# Fitting a nanobody to a WYL domain protein

How should a binder cover a surface on which charged and nonpolar side chains lie close together? The site considered here, on a WYL domain-containing protein from Myxococcota, combines arginine-rich strands with a short helix and nearby loops. Burying any of it means displacing water and offering suitable partners in return. All structures and binding effects below are computed, and none has been measured.

Target sequence: MSRADRLMDLVDVPRVREGAGAPPPELLRLFERAFTGGVGLGFAYVHREGHATMRRVEPHGLLVEPPVWYVVARDVDKGEPRTFRMDRIARPRLLPEVQFRPDPALVDAQLPDRERWRPLTAP

Starting nanobody, 120 residues: EVQLVESGGGLVQAGGSLRLSCAASGFTFSNLRFTWYRQAPGKEREWVAAIFTSGIGDYADSVKGRFTISRDNSKNTVYLQMNSLKPEDTAVYYCNVEPIFSPSGDDEYWGQGTQVTVSS

Backbone model:
Amino acid sequence: MSRADRLMDLVDVPRVREGAGAPPPELLRLFERAFTGGVGLGFAYVHREGHATMRRVEPHGLLVEPPVWYVVARDVDKGEPRTFRMDRIARPRLLPEVQFRPDPALVDAQLPDRERWRPLTAP
Amino acid sequence: EVQLVESGGGLVQAGGSLRLSCAASGFTFSNLRFTWYRQAPGKEREWVAAIFTSGIGDYADSVKGRFTISRDNSKNTVYLQMNSLKPEDTAVYYCNVEPIFSPSGDDEYWGQGTQVTVSS
């Protein structure tokens, strides 16, 4: 099983394919290359107000909450963990000078314990 | 409207402790990542710690082992316990929240900051 295949186990693939706002295929290909190659990803991140910030990240995984796709990452310059909406990523490129090992624990930390929060009165 | 209010700052001697609070209100969803930043005079704002929806914390190298981030979801409040404080920790501390799963496209929100001063 490839590293990319393991990541897709964390998402509802049928809903992603049909109803999600799927990212451009080129962005997905660059993500896959960065993730499997253990190299950084650089891009402009366009905020809700339209202004952009330049980001250099370690892409540790994907989360999909339909219809939105997210890159789970660590910002290289600040060391902080971040989640980036893929529909707000512009001009992505590989950063071979940034090398890292994908950390599944960073992705897992984003997932709430949904079972502990379900109402006991739910059907 | 979304509001973040920091409190608990003050003056403390080196080696001392402070506990900062960030009270949040006005959110329409529950999946929030809280982050503490700080900004010293003449410096760029820097990341200090983050707490994920899972309750797991992550820390900048400069504060690991000294600071602990925690959250109380019943009070919509995030805490930063700061131990073994040093003069270089002197800064305005800002609380920030980012809604992770927001179809409306909401971005991060910032508090007004609380001053922490560590004297030698």

Residues are numbered sequentially along each chain, without an antibody numbering scheme. Each mutant is built on, and compared with, the best design so far, called the template.

## CDR2 and CDR1 along the target's strands

Q: The binder's F52, in CDR2, rests against the target's P81, A109 and Q110. What is the call on F52M: keep, cut or indifferent?

A: Cut; predicted binding worsens greatly. The mutant has no reliable modelled placement on the target. Methionine is nonpolar, but it probably cannot replace a flat, rigid ring lying between strand and helix.

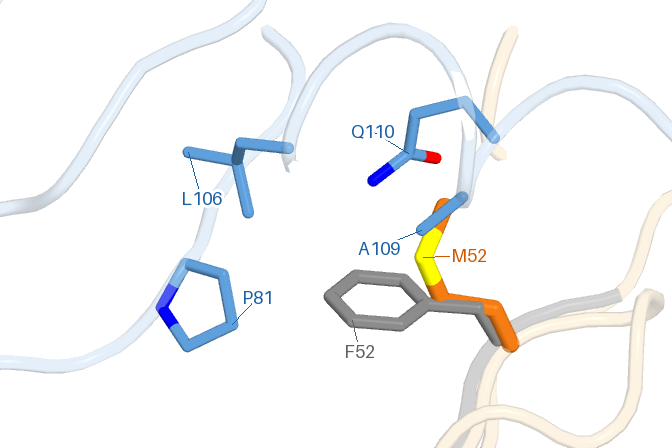
F52M laid onto the template's pose, with the old side chain gray, the new one orange and target residues P81, L106, A109 and Q110 blue. Only one of the repeated predictions is pictured each time, with dashes for its possible hydrogen bonds; the text follows the consensus of the predictions, so the two can differ.

Q: The binder's R33, in CDR1, hydrogen-bonds to the target's T83 but sits near the like-charged R82. How would R33I change the interaction?

A: It is predicted to weaken it severely, leaving the binding geometry uncertain. Isoleucine removes the repulsion, but losing arginine's reach and hydrogen bonding may cost more.

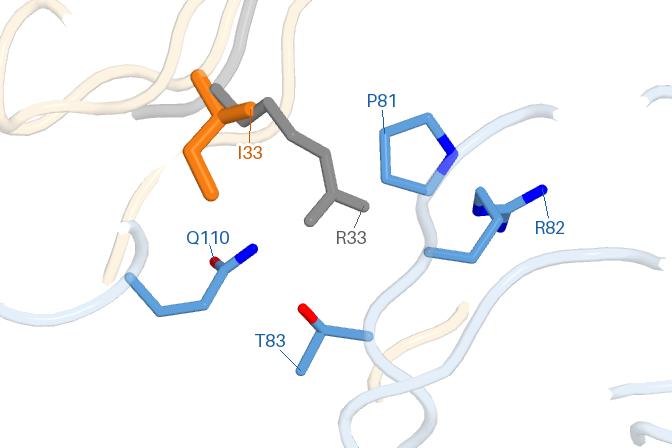
R33I laid onto the template's pose, near target residues P81, R82, T83 and Q110.

Q: Is F52T, which replaces the binder's ring over target P81, A109 and Q110, likely to make the binder stickier?

A: No, it is predicted to be far less sticky, and no dependable arrangement emerges. Threonine is short and partly polar, so it probably leaves the ring's space unfilled.

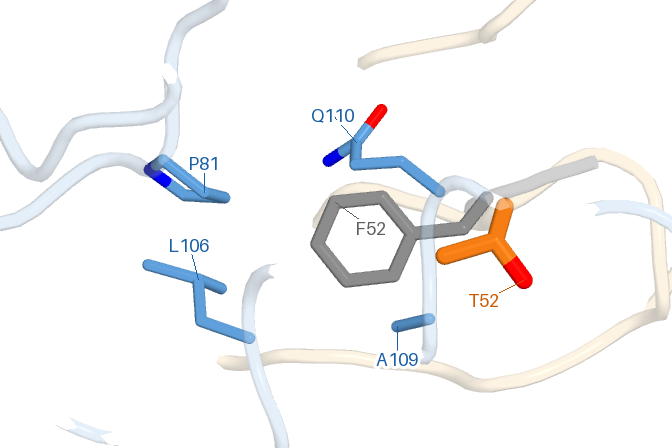
F52T laid onto the template's pose, near target residues P81, L106, A109 and Q110.

## CDR3 and the flank of CDR2

Q: The binder's I100, in CDR3, only grazes the target's Y70 and Q110. True or false: the I100L mutant binds less tightly than the template.

A: False; predicted binding is roughly equal, and the template stays. Leucine brushes the same residues along with T83, plausibly because it preserves both size and nonpolar character.

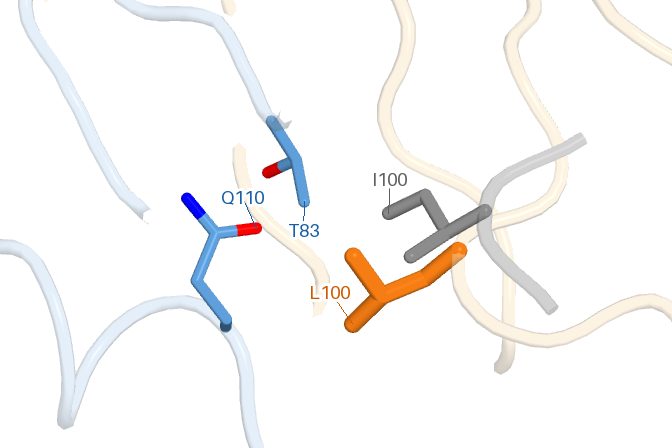
I100L beside target residues T83 and Q110.

Q: I100Q puts an amide where the binder's isoleucine skims target Y70 and Q110. Before it goes on an order sheet, does it hurt binding?

A: Yes, predicted binding suffers badly, and the mutant cannot be placed with confidence. Such light contacts do not explain the loss. A nonpolar side chain here may support the loop's shape or sit where a polar group finds no partner.

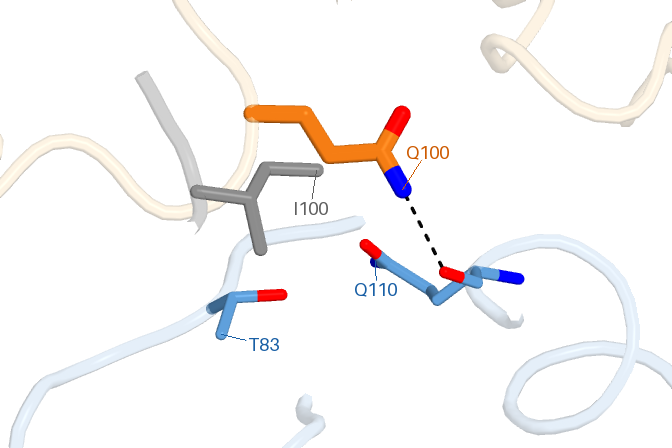
I100Q beside target residues T83 and Q110.

Q: The binder's D58, in CDR2, forms a salt bridge with the target's R74 and leans on P81. Identify the impact of D58Q on binding strength.

A: Predicted strength decreases, and the docking becomes uncertain. Glutamine cannot form the salt bridge, but charge need not be the cause: its longer polar side chain may simply sit poorly beside P81.

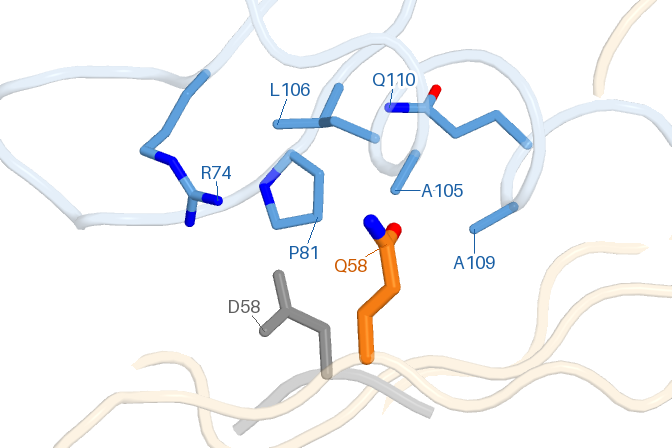
D58Q near target residues R74, P81 and L106.

Q: I100K replaces the binder's isoleucine, lightly touching target Y70 and Q110, with lysine. Keep, cut or indifferent?

A: Cut; predicted binding worsens, though less than with glutamine. Again there is no trustworthy placement. Together, the substitutions suggest that this position prefers a nonpolar side chain.

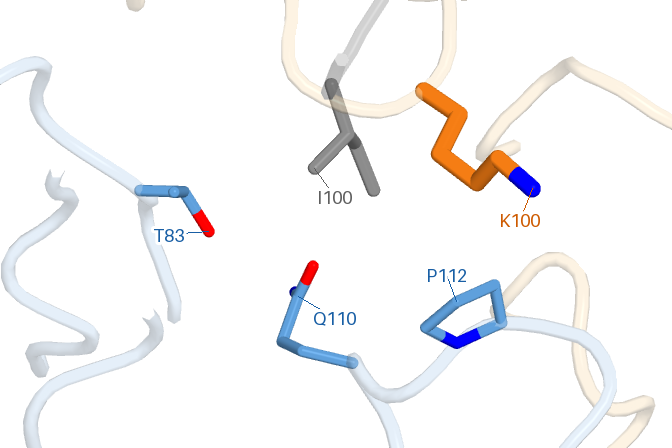
I100K near target residues T83, Q110 and P112.

Q: How would F52V change the interaction, given that the binder's F52 spans target P81, A109 and Q110?

A: It is expected to weaken it sharply, with no convincing bound arrangement. Valine, like methionine, is nonpolar, so the breadth and shape of the aromatic ring seem to matter beyond its oiliness.

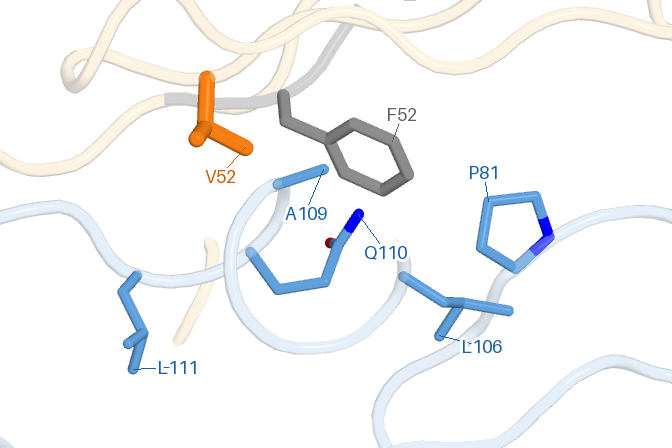
F52V laid onto the template's pose, near target residues P81, L106, A109 and Q110.

Q: The binder's D107, in CDR3, pairs with the target's R88 but lies near the like-charged E49. Is D107Y likely to make the binder stickier?

A: Yes, it is predicted to be stickier, and this mutant becomes the template. Y107 lies against target R48 and hydrogen-bonds to it, and the pose shifts. The binder's D106 trades its salt bridge with R48 for one with R88 and gains a hydrogen bond to the R48 backbone. Binder T53 loses its hydrogen bond to the Q110 backbone, and binder G105 loses its own to R88. The gain plausibly comes from relieving repulsion while a neighbouring aspartate takes over the charge pairing.

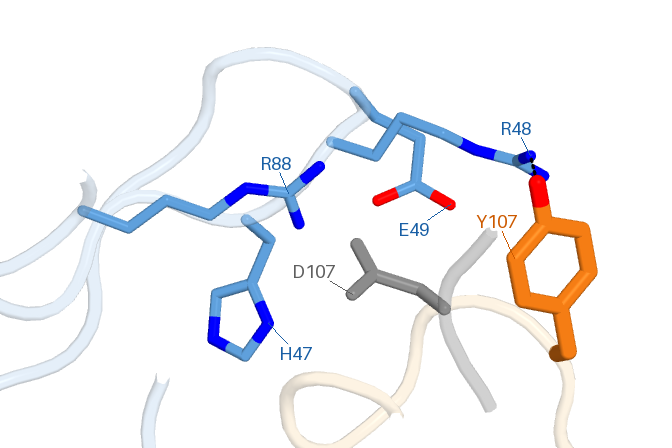
D107Y among target residues H47, R48, E49 and R88.

## CDR2 against the target's helix and loop

Q: In the D107Y template, the binder's S54 hydrogen-bonds to the backbone of target A109. True or false: the S54N mutant binds less tightly.

A: False; computed binding is about equal, so serine stays. N54 rests against A109 without that hydrogen bond, and binder I100 gains contact with target P112. These changes may offset each other.

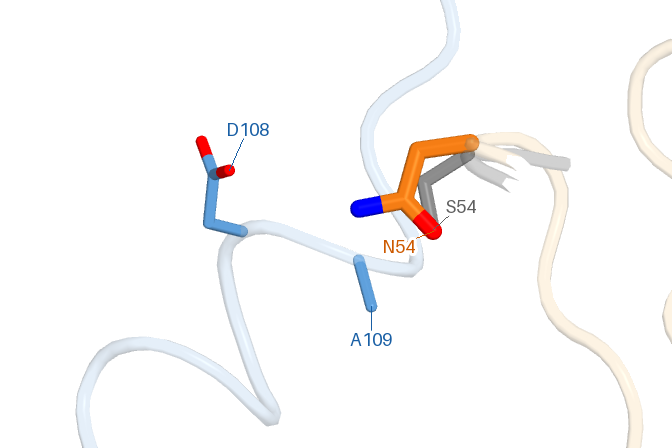
S54N near target residues D108 and A109, with the old binder laid onto the new pose.

Q: D58L replaces the binder's aspartate that pairs with target R74. Before it is ordered, does it hurt binding?

A: No, it is predicted to be essentially neutral, and the template is unchanged. L58 settles against target P81, while binder F52 loses its contact there. Nonpolar contact may compensate for the salt bridge in a way glutamine's amide cannot, although D58Q is tested on an earlier template.

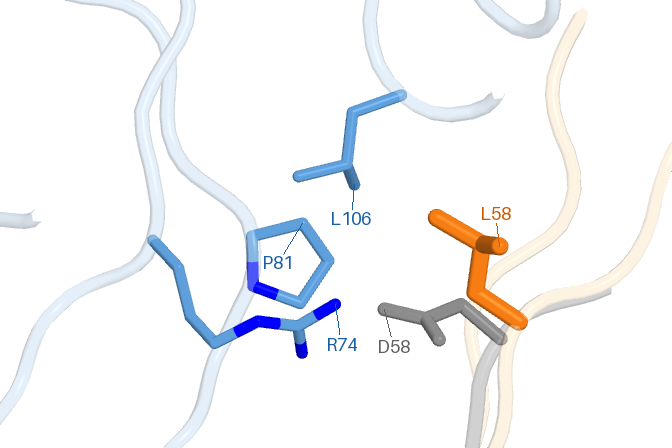
D58L near target residues R74, P81 and L106.

Q: Since the pose shifted, the binder's T53, in CDR2, has no consistent target contact. Identify the impact of T53A on binding strength.

A: Predicted strength increases greatly, making T53A/D107Y the template. A53 fits against target P112, and the binder's N31 and F101 both gain contact with target L111. Removing a branched side chain whose hydroxyl has no steady target partner probably lets this nonpolar loop approach more closely.

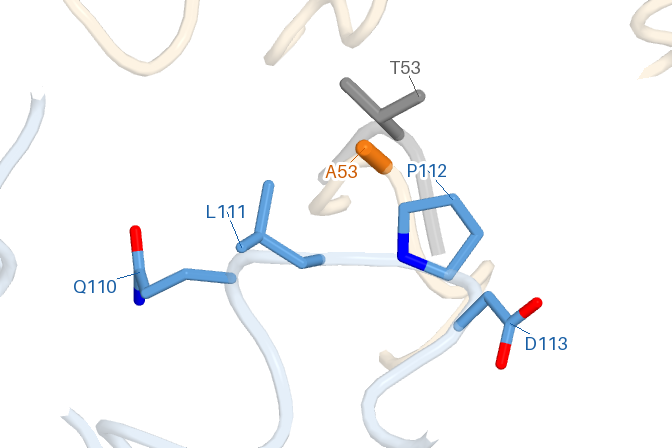
T53A beside target residues Q110, L111, P112 and D113.

## CDR1 and CDR3 among the target's charges

Q: The binder's T35, in CDR1, makes only glancing contact with target E80. What is the call on T35R: keep, cut or indifferent?

A: Indifferent; predicted binding is flat, and threonine stays. R35 forms a salt bridge with E80 but also approaches target R82, so attraction and repulsion may cancel. Elsewhere, binder R33 and Y107 regain contacts with T83 and R48, respectively, while binder N31 leaves L111.

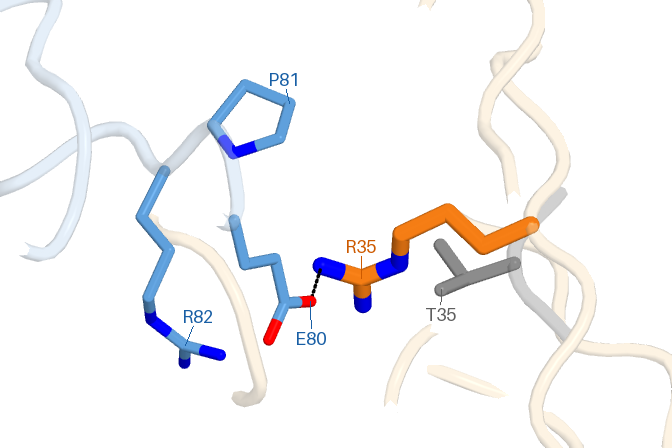
T35R beside target residues E80, P81 and R82.

Q: The binder's P103, in CDR3, nestles against target R85 and R88. How would P103D change the interaction?

A: It likely would not change predicted binding, and proline stays. D103 forms salt bridges with target R48 and R85, and binder D106 gains one with R48. These may only repay the cost of stripping water from the charges and losing proline's rigidity.

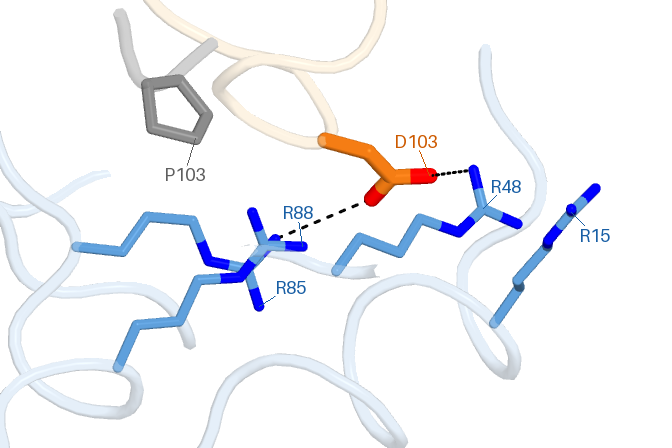
P103D near target residues R48, R85 and R88, with the old binder laid onto the new pose.

## The CDR2 turn beside A109

Q: The binder's S54 touches target A109 and hydrogen-bonds to its backbone. Is S54T likely to make the binder stickier?

A: No, it is predicted to be less sticky. T54 keeps those interactions and also reaches target L111 and P112. Binder F101 gains contact with target W117, but binder N31 loses L111. The added methyl group may crowd the loop that the template already fits closely.

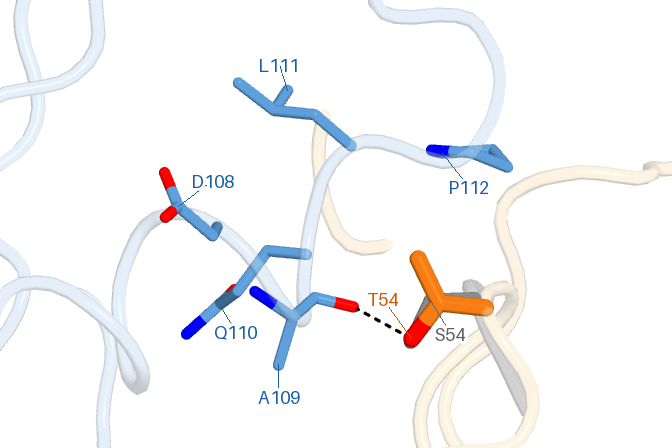
S54T beside target residues A109, Q110, L111 and P112.

Q: S54Q replaces that same binder serine, bonded to the target's A109 backbone. True or false: the mutant binds less tightly than the template.

A: True; it is predicted to bind far less tightly. Q54 hydrogen-bonds to the target's L111 backbone instead and lies against L111 and R114. Binder P103 gains target Y45, but binder N31 and F101 lose L111, and binder F52 loses L106. The long side chain seems to disturb the surrounding fit, which the shorter asparagine does not do on the earlier template.

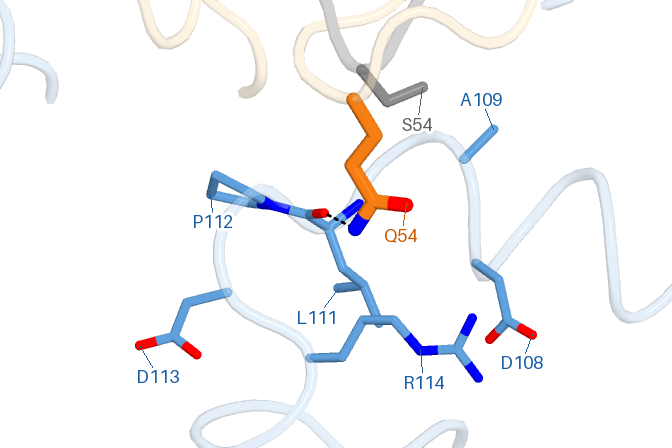
S54Q among target residues A109, L111, P112 and R114.

## What this target wants

The best design overall is T53A/D107Y. It is predicted to bind far better than the starting nanobody, with moderate confidence in the modelled interface.

Final sequence: EVQLVESGGGLVQAGGSLRLSCAASGFTFSNLRFTWYRQAPGKEREWVAAIFASGIGDYADSVKGRFTISRDNSKNTVYLQMNSLKPEDTAVYYCNVEPIFSPSGDYEYWGQGTQVTVSS

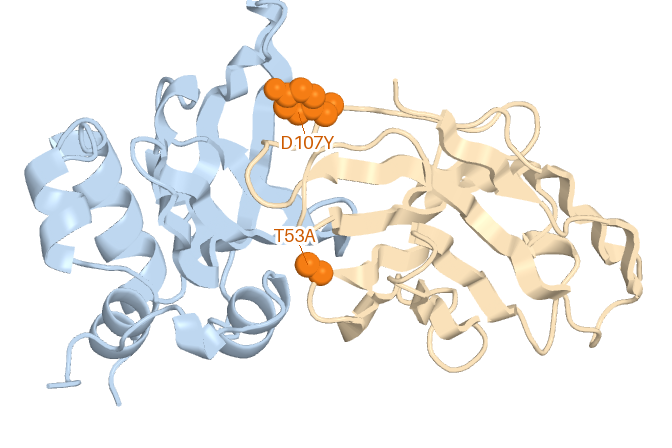
The final complex, with the target pale blue, the binder pale orange and the side chains changed from the start shown as orange spheres.

The predictions favor a close nonpolar fit over the target's P81 and its stretch from L106 to P112. On the binder, that means an aromatic ring at 52, alanine at 53 against P112, and a compact residue at 54, where serine bonds to the A109 backbone. Binder N31 and F101 cover target L111, and F101 also meets L63, E65 and Y70. Framework residues Y37 and W47 engage the target around E80, though no mutant tests them or N31 and F101.

Among the charges, the predictions favor binder D106 paired with target R88 and tyrosine in place of the aspartate at 107, although Y107 has no steady contact in the final model. Binder position 58 accepts aspartate facing R74 or leucine facing P81. Position 100 prefers isoleucine or leucine, and R33 is worth keeping on the evidence of the starting design.

The predictions argue against nonaromatic residues at binder position 52, isoleucine at 33, glutamine at 58, polar or charged side chains at 100, and threonine or glutamine at 54. Extra salt bridges from 35 or 103 bring no computed benefit, whereas the largest gain comes from making a side chain smaller beside the target's L111 and P112.